Client: The target is integration host factor subunit beta, from bacteria.

Target sequence: MAREKLTKAHLVDKVYQDPAVDELKLTRKQIMTVVSVFVEKLRESIEGLGEDDRIELRGFGTFGVKKRKARVARNPKTGEEVKVPSRKTPFFKPGKELKNSVK

Starting binder sequence: GAEELVKELEKAIEKASSLSELVRSLVKIIKRMMKEKGVSKSEVKSALREAEKKSFYDKGISAIFALLLLAKALENGPFDKYAKNS

Folding the sequences together gives this model.
Amino acid sequence: MAREKLTKAHLVDKVYQDPAVDELKLTRKQIMTVVSVFVEKLRESIEGLGEDDRIELRGFGTFGVKKRKARVARNPKTGEEVKVPSRKTPFFKPGKELKNSVK
Amino acid sequence: GAEELVKELEKAIEKASSLSELVRSLVKIIKRMMKEKGVSKSEVKSALREAEKKSFYDKGISAIFALLLLAKALENGPFDKYAKNS
Repeated sequence: MAREKLTKAHLVDKVYQDPAVDELKLTRKQIMTVVSVFVEKLRESIEGLGEDDRIELRGFGTFGVKKRKARVARNPKTGEEVKVPSRKTPFFKPGKELKNSVK
Repeated sequence: GAEELVKELEKAIEKASSLSELVRSLVKIIKRMMKEKGVSKSEVKSALREAEKKSFYDKGISAIFALLLLAKALENGPFDKYAKNS
């Protein structure tokens, strides 16, 4: 069984084929634009999150960021101590509905 | 005006259980407001954006995506025939 790699284009096809969306008379290119804009807006929103902020997408899951503490580590090549600043790492927590849908 | 439209859009977003249901409801609401209440295309655009802002963190990915689809369709598409000439 070959593995399928679903792409943004496959998502666009599914949206394009939806009967309700067909009523909007959008081309595949226009739908691709909307998908791209949505992804970009989501990315920008995640970039702007503080540690206590969340983006909850009902029926899907929650995006957040968590902060790694500033620390001191050693450069493995030189042995010198290097300050590693605190930084944010994004995460996604799937919601109950999404978890249940993949069972 | 636009305020009434935003309220109607928000109600449809709350009630819908699928993307298809939501898109159909939004289309119906927009057609009615343009045809029967004289709401302009610019007022619809503003209402869709306002509904998007109010829904962003709360209504699920389908609501935001549907609102973006409707905004794109408004630019040049099935709603043109409901716009009133000035």

Structures and binding changes alike are computed, from a model's predicted complexes and its scoring of their interfaces, and none is measured. The first mutant carries two swaps, Glu14Gln in helix 1 and Phe65Tyr in helix 4. What do the old residues do, and how does the mutant fare?

Consultant: In the template, Glu14 sits at the edge, only just reaching the target's Arg58. Phe65 is buried against the target's Val15, Val34 and Val35. The mutant is predicted to bind much worse, so the template stays as it is. The model settles on no reliable placement for it, so new contacts can't be read. Tyr65 would bring a polar hydroxyl to a patch of valines, which may be part of the problem, but the two swaps are not separated.

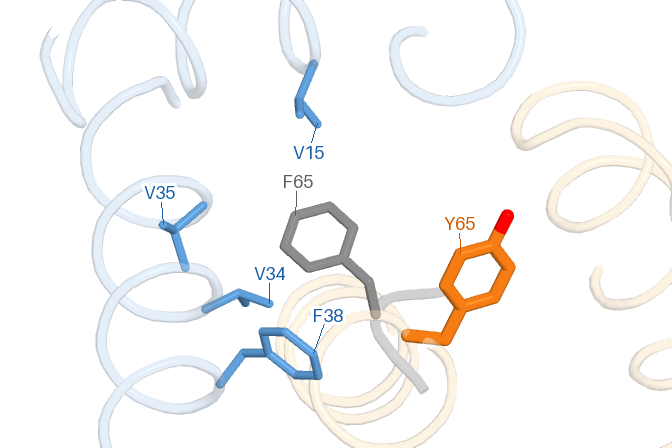
Close-up of Phe65Tyr, laid onto the earlier design's pose, with the old side chain in gray, the new one in orange and the target's Val15, Val34, Val35 and Phe38 in blue. The close-ups each come from a single predicted structure, whose polar contacts are dashed; the description keeps to bonds found in a majority of the models.

Client: Next, Lys72Leu and Ala73Arg, side by side in helix 4. Lys72 lies along the target's Leu26 and Val34, and Ala73 sits against its Leu24. What happens?

Consultant: Predicted affinity falls, and neither swap is kept. The binder shifts on the target, and neither Leu72 nor Arg73 holds a steady contact. Elsewhere the binder's Asp58 gains a salt bridge with the target's Arg58, but Val23, Phe56 and Tyr57 lose packing. A long, charged arginine replacing a small alanine beside a leucine could well disturb the fit, though Lys72Leu may share the blame.

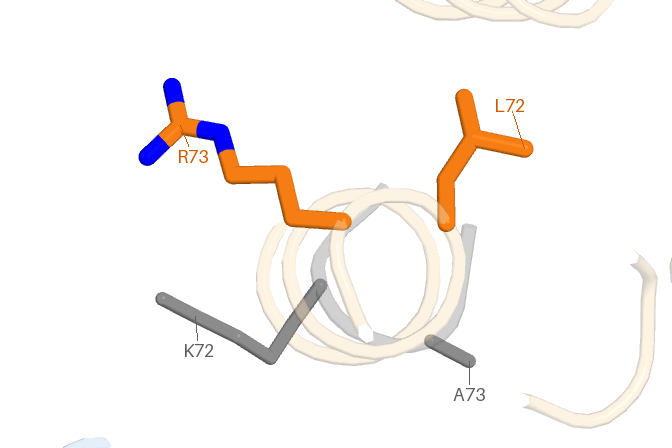
Close-up of Lys72Leu and Ala73Arg, with the old binder laid onto the new pose and no target residue close enough to be drawn.

Client: Now the start of helix 4. The mutant has Gly60Asp, in the loop just before it, and Ile61Phe, at its first turn. Gly60 is only marginally near the target's Leu57 and Arg58, while Ile61 packs against Phe38 and Leu57.

Consultant: This mutant is predicted to bind better, and both swaps enter the template. Phe61 still covers Phe38 and Leu57 and now also reaches Lys41, Leu42, Ser45 and Ile55 on the target. Asp60 makes no steady contact here. The likely gain is the larger aromatic ring filling more of a mostly greasy pocket, although the pair was only tried together.

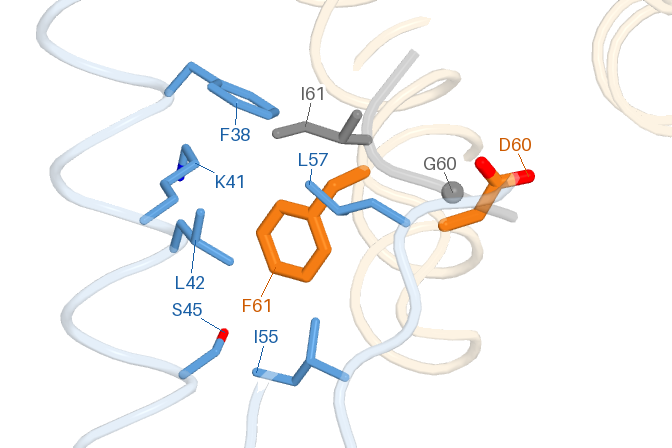
Close-up of Ile61Phe and Gly60Asp, with the old binder laid onto the new pose and the target's Phe38, Lys41, Leu42, Ser45, Ile55 and Leu57 drawn.

Client: Four swaps at once: Val23Met in helix 2, Glu52Asp in helix 3, and Leu70Asn and Ala73Val in helix 4. What is at stake?

Consultant: Val23 packs on the target's Ala20 and Leu24, and Leu70 and Ala73 both lean on that same Leu24. Glu52 forms a salt bridge with the target's Lys41. Together the swaps are predicted to diminish binding severely, and the template is unchanged. The predicted pose is too uncertain to show new contacts. Asn70 would set a polar amide against Leu24, a plausible cost, but nothing here isolates it from the other three.

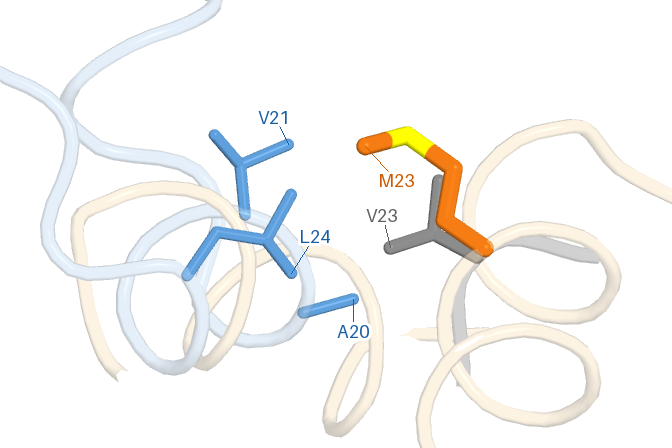
Close-up of Val23Met, laid onto the earlier design's pose, with the target's Ala20, Val21 and Leu24 drawn.

Client: Back to position 61, with Phe61Tyr, joined by Asn76Thr near the end of helix 4. Phe61 has its broad set of contacts, and Asn76 hydrogen-bonds to the target's Gln30.

Consultant: The pair is predicted to bind worse and is not carried forward. Tyr61 does gain a hydrogen bond to the target's Ser45, but it no longer packs on Leu42 or Leu57. Thr76 loses the bond to Gln30 and only grazes it. One new polar contact apparently doesn't repay those losses, though how they divide between the two swaps is unknown.

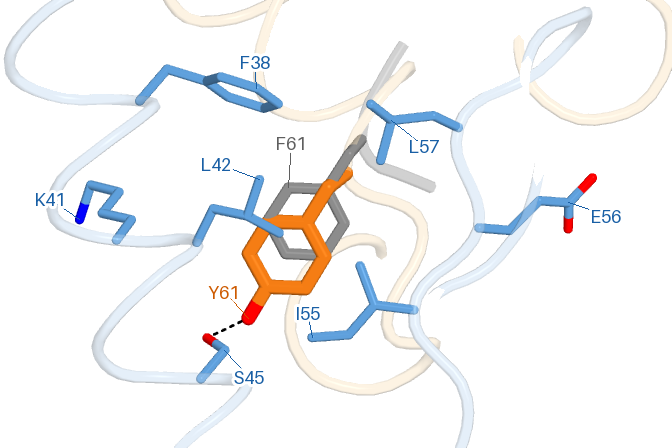
Close-up of Phe61Tyr, with the target's Phe38, Lys41, Leu42, Ser45, Ile55, Glu56 and Leu57 drawn.

Client: Another set of four: Phe56Leu in helix 3, Ser62Ile and Leu68Met in helix 4, and Pro78Ile in helix 5. Phe56 packs on the target's Ser45, Ser62 touches nothing steadily, Leu68 packs on Val37, Phe38 and Lys41, and Pro78 on Leu24.

Consultant: Predicted affinity rises, and all four swaps join the template. Ile62 now packs along the target's Arg58, Met68 lies on Val34 and Val37, and Ile78 covers Lys25 as well as Leu24. Leu56 has only a slight hold on Ser45, and the salt bridge from Glu52 to Lys41 is lost. Added nonpolar contact from Ile62 and Ile78 may outweigh that, but the credit belongs to the group.

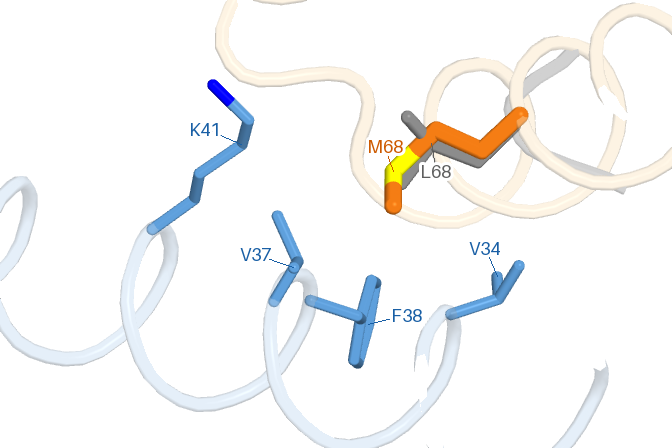
Close-up of Leu68Met, with the target's Val34, Val37, Phe38 and Lys41 drawn.

Client: Glu52Ile in helix 3 comes with Phe61Leu. Glu52 now merely brushes the target's Lys41, and Phe61 keeps the six contacts it gained on arrival. Does a smaller greasy residue serve at 61?

Consultant: The mutant is predicted to bind far worse, and the template stands. Leu61 still packs on Phe38, Leu42, Ile55 and Leu57 but gives up Lys41 and Ser45, and the neighboring Lys59 loses the target's Leu49. Ile52 has no steady contact. Leucine is nonpolar too, so the likely shortfall is its smaller size and missing ring, with Glu52Ile as a possible contributor.

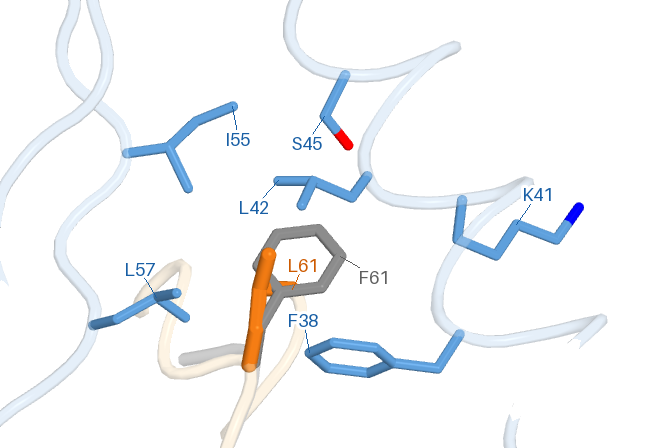
Close-up of Phe61Leu, with the target's Phe38, Lys41, Leu42, Ser45, Ile55 and Leu57 drawn.

Client: Then Tyr57Lys in helix 3 and Lys72Ala in helix 4. Tyr57 has no steady contact in the current template, and Lys72 packs on the target's Leu26 and Gln30.

Consultant: Predicted binding is essentially unchanged, so the template keeps Tyr57 and Lys72. Lys57 touches nothing steadily, and Ala72 has only faint contact with Leu26 and Gln30. Asn76 picks up a hydrogen bond to the backbone of the target's Lys25. The packing by Lys72 looks dispensable, at least in this combination.

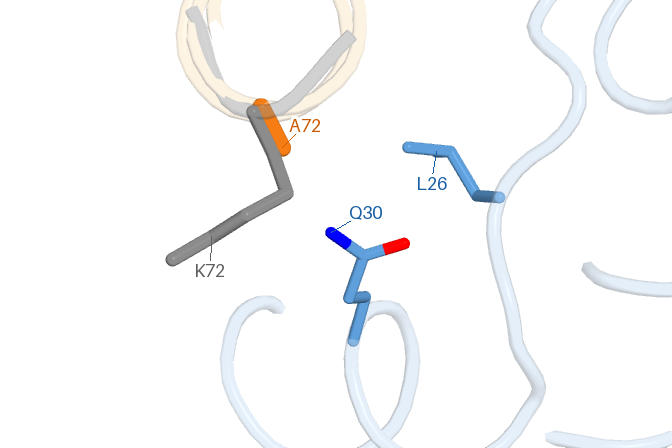
Close-up of Lys72Ala, with the target's Leu26 and Gln30 drawn.

Client: What about Phe61Ile with Met68Leu, both in helix 4? That returns two positions to their starting residues, while the rest of the template stays updated. Met68 packs on the target's Val34 and Val37.

Consultant: Predicted affinity drops sharply, and neither swap is kept. Ile61 loses Lys41 and Ser45, and Leu68 keeps Val37 but not Val34. Both new side chains cover less of the target, which fits the fall without showing which matters more.

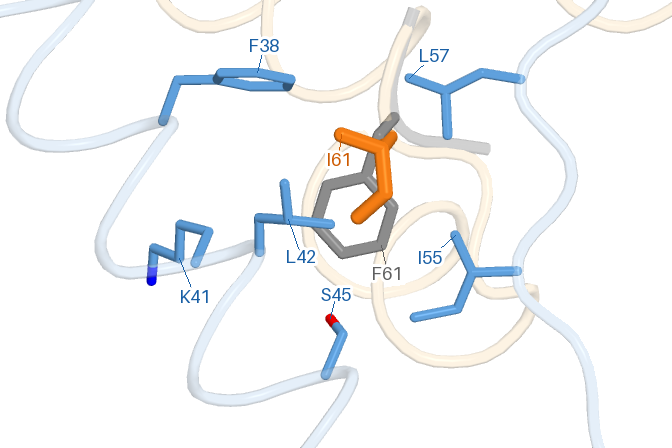
Close-up of Phe61Ile in the mutant that also has Met68Leu, with the target's Phe38, Lys41, Leu42, Ser45, Ile55 and Leu57 drawn.

Client: The same Phe61Ile appears with Ile78Tyr in helix 5, where Ile78 packs on the target's Leu24 and Lys25. Does the new partner change the picture?

Consultant: No, this mutant too is predicted to bind much worse, and the template remains. Ile61 is down to Phe38 and Leu57. Tyr78 gains a hydrogen bond to the target's Glu23 and still packs on Leu24, but leaves Lys25. The reduced coverage at 61 is a reasonable suspect, and the new hydrogen bond evidently doesn't compensate.

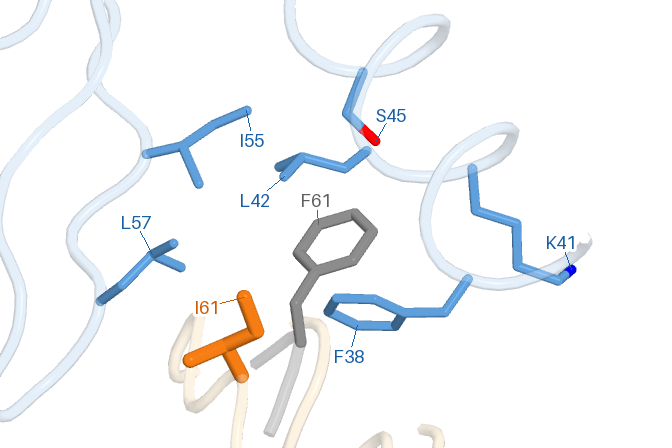
Close-up of Phe61Ile in the mutant that also has Ile78Tyr, with the target's Phe38, Lys41, Leu42, Ser45, Ile55 and Leu57 drawn.

Client: If size matters at 61, there is Phe61Trp, paired with Lys72Phe. The old residues are the familiar ones: Phe61 in its pocket, Lys72 along Leu26 and Gln30.

Consultant: The pair is predicted to diminish binding, and the template doesn't change. Trp61 touches all six target residues that Phe61 does, and Phe72 packs on Gln30, Thr33 and Val34. However, Lys59 loses its packing on the target's Leu49 and Ile55. The bulkier tryptophan may crowd that neighbor, but the contacts alone don't settle the cause.

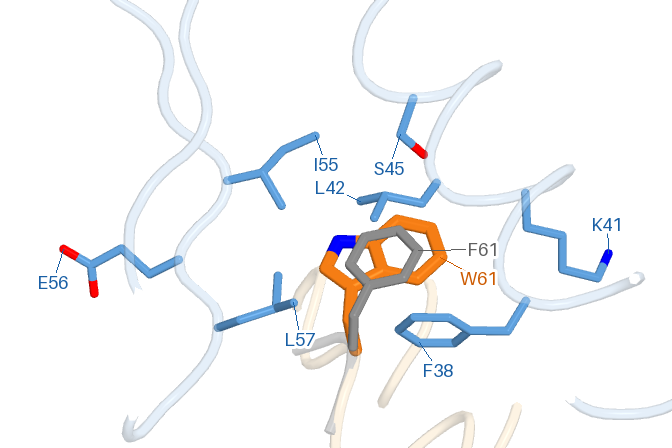
Close-up of Phe61Trp, with the target's Phe38, Lys41, Leu42, Ser45, Ile55, Glu56 and Leu57 drawn.

Client: Two more in helix 4: Phe65Leu and Ala73Lys. Phe65 now packs on the target's Phe38 as well as Val15, Val34 and Val35, and Ala73 still sits on Leu24.

Consultant: Binding is predicted to be far weaker, and both swaps are dropped. Leu65 reaches only Phe38, leaving all three valines. The Lys73 side chain hydrogen-bonds to the backbone of Leu24, and some salt bridges rearrange: Lys31 loses the target's Glu23 while Arg24 gains it. The smaller residue at 65 probably leaves the valine patch poorly covered, though Lys73 could also contribute.

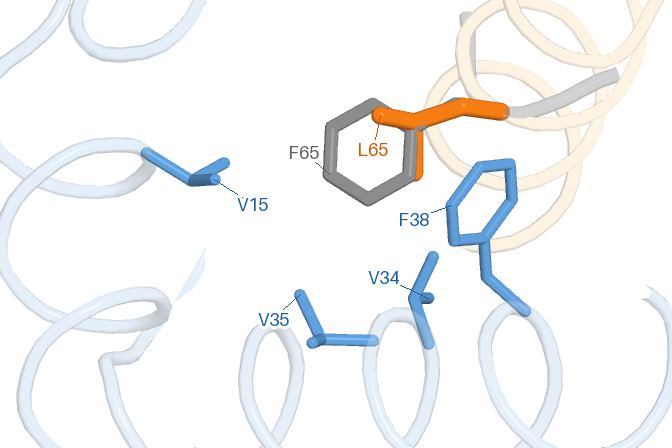
Close-up of Phe65Leu, with the target's Val15, Val34, Val35 and Phe38 drawn.

Client: Phe61Ile comes up again, this time with Ile78Phe. How does an aromatic without a hydroxyl do at 78?

Consultant: This mutant is also predicted to bind much worse, leaving the template alone. Phe78 packs on the target's Glu23 and Leu24 but not Lys25, and Ile61 again keeps only Phe38 and Leu57. Lys31 loses its salt bridge with Glu23. Phe61Ile has now accompanied a steep predicted fall with three different partners, which strengthens the case against it without isolating it.

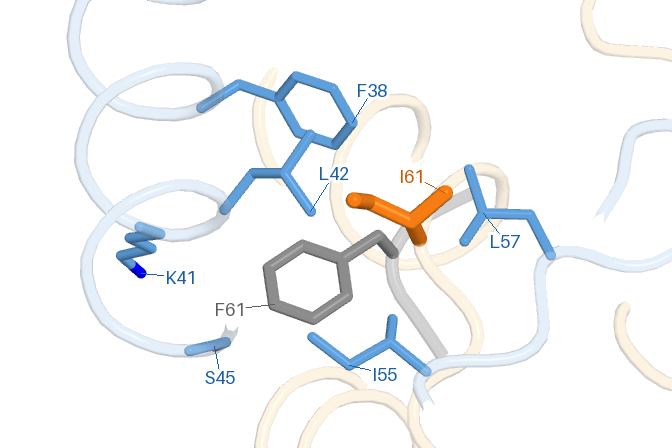
Close-up of Phe61Ile in the mutant that also has Ile78Phe, with the target's Phe38, Lys41, Leu42, Ser45, Ile55 and Leu57 drawn.

Client: Next are Val27Leu in helix 2 and Ala63Met in helix 4. Val27 lightly meets the target's Glu23 and Leu24, and Ala63 lightly meets Arg58. Both swaps add bulk.

Consultant: The mutant is predicted to bind worse, so Val27 and Ala63 stay. Leu27 does pack on Glu23 and Leu24, and Met63 on Arg58, while Ile78 lets go of Lys25. The new side chains touch more, not less, so the contacts don't explain the fall.

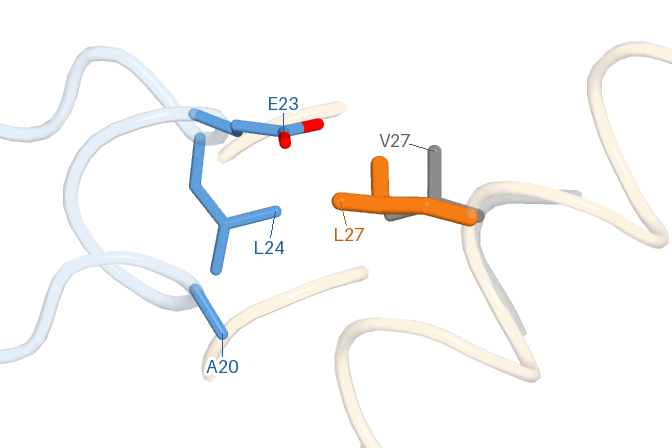
Close-up of Val27Leu, with the target's Ala20, Glu23 and Leu24 drawn.

Client: Now Asp60Phe in the loop and Ile62Lys in helix 4. In the current template Asp60 forms a salt bridge with the target's Arg58, and Ile62 packs on that same arginine.

Consultant: Predicted affinity falls, and the template keeps Asp60 and Ile62. Neither Phe60 nor Lys62 holds a steady contact, and the backbone hydrogen bonds from Ile13 and Ala16 to Arg58 disappear too. Charge offers a likely reason: the acid that pairs with Arg58 is gone, and a lysine of like charge arrives nearby.

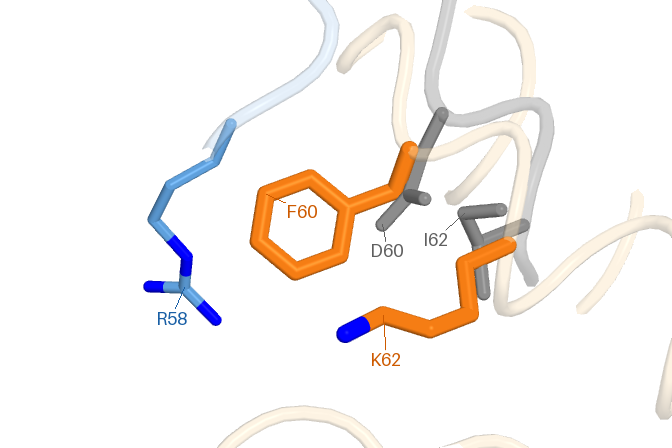
Close-up of Ile62Lys and Asp60Phe, with the target's Arg58 drawn.

Client: Met68Trp and Lys72Asp are next, both in helix 4. Met68 rests on the target's Val34 and Val37, and Lys72 on Leu26 and Gln30.

Consultant: Together they are predicted to bind worse, and neither is adopted. Trp68 widens its contact to include Phe38 and Lys41, while Asp72 is left with only weak touches. The broader reach of Trp68 should look favorable, so the contacts give no clear reason for the loss.

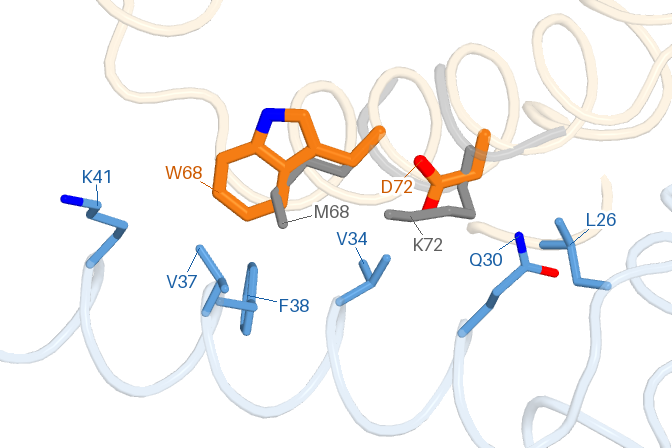
Close-up of Met68Trp and Lys72Asp, with the target's Leu26, Gln30, Val34, Val37, Phe38 and Lys41 drawn.

Client: Consider Ile64Phe and Leu70Met, again in helix 4. Ile64 only skims the target's Lys41, and Leu70 packs on Leu24.

Consultant: The pair is predicted to boost binding, and both swaps enter the template. Phe64 packs on the target's Val37 and Lys41, and Met70 keeps its place on Leu24. Met68 regains Phe38, and Leu56 packs on Lys41, while Lys72 loses its packing. The larger ring at 64 probably helps by turning a marginal position into a real contact, though Leu70Met came with it.

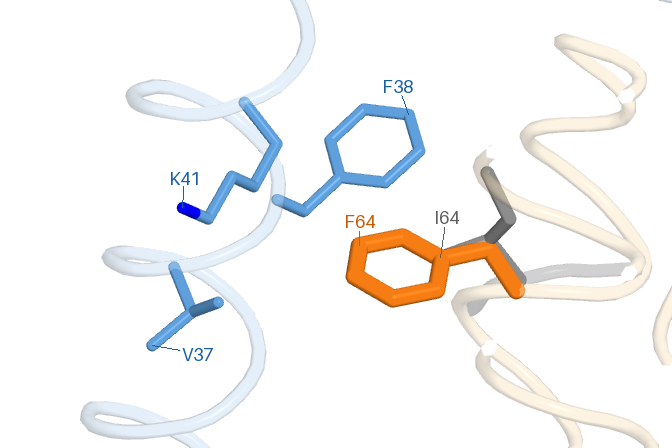
Close-up of Ile64Phe, with the target's Val37, Phe38 and Lys41 drawn.

Client: And two tryptophans, Leu56Trp in helix 3 and Asn76Trp in helix 4? Leu56 packs on the target's Lys41, and Asn76 hydrogen-bonds to both Gln30 and the backbone of Lys25.

Consultant: That mutant is predicted to bind far worse, and the template is retained. Trp76 packs on Leu26, Gln30, Thr33 and Val34, and Trp56 on Lys41 and Ser45, but both Asn76 hydrogen bonds vanish. So do those from the Ile13 and Ala16 backbones to Arg58. Lost polar contacts are a likely part of the cost, with the share of each swap unresolved.

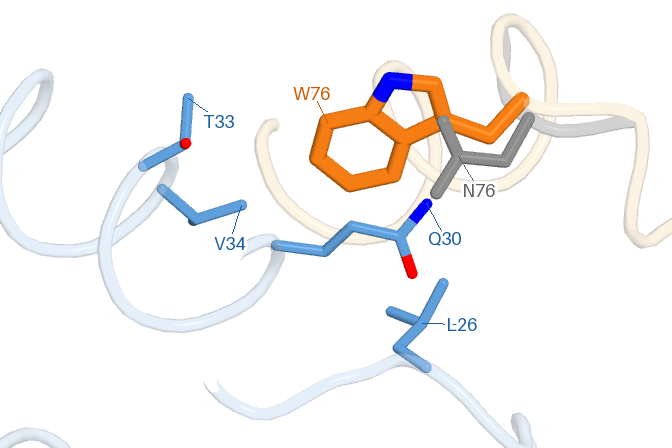
Close-up of Asn76Trp, with the old binder laid onto the new pose and the target's Leu26, Gln30, Thr33 and Val34 drawn.

Client: Which design is the best overall, then?

Consultant: The template that includes Ile64Phe and Leu70Met. It is predicted to bind much better than the start, from which it also differs by Phe56Leu, Gly60Asp, Ile61Phe, Ser62Ile, Leu68Met and Pro78Ile.

Final binder sequence: GAEELVKELEKAIEKASSLSELVRSLVKIIKRMMKEKGVSKSEVKSALREAEKKSLYDKDFIAFFALMLMAKALENGIFDKYAKNS

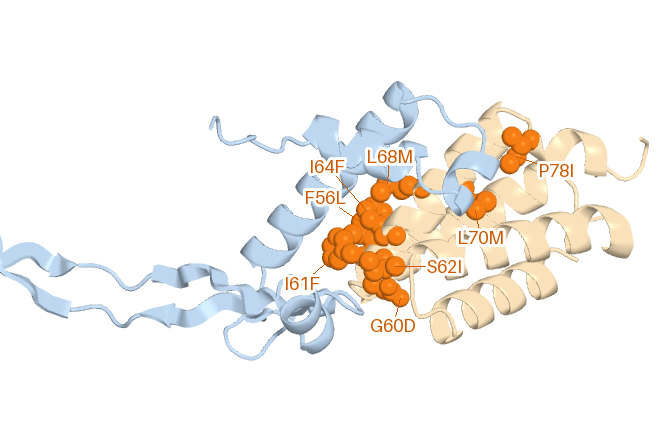
The whole final complex, with the target in pale blue, the binder in pale orange and the side chains that differ from the start as orange spheres.

Client: What does this target want from a binder?

Consultant: The predictions favor a greasy helix 4 with polar contacts at its edges. Phe61 is the clearest case: leucine, isoleucine, tyrosine and tryptophan all appear in mutants predicted to bind worse, always with a partner swap. Phe65 suits the valine patch, where tyrosine and leucine both accompany large losses. Phe64 and Met68 extend this surface along Val34, Val37, Phe38 and Lys41.

Around the target's Leu24, the predictions favor modest nonpolar residues: Val23, Met70, Ala73 and Ile78. Larger or charged residues at 73 only appear in losing combinations. At the edges, Asp60 answers the positive charge of Arg58, Lys31 pairs with Glu23, and Asn76 bonds to Gln30 and the Lys25 backbone. Threonine or tryptophan at 76 accompanies a predicted loss. Position 72 looks more tolerant, since alanine there, alongside Tyr57Lys, changes little.

What to avoid is shrinking the aromatics at 61 and 65, placing a lysine near Arg58, or trading the Asn76 hydrogen bonds for bulk. Nor is more contact always better: several mutants that touch more of the target are still predicted to bind worse.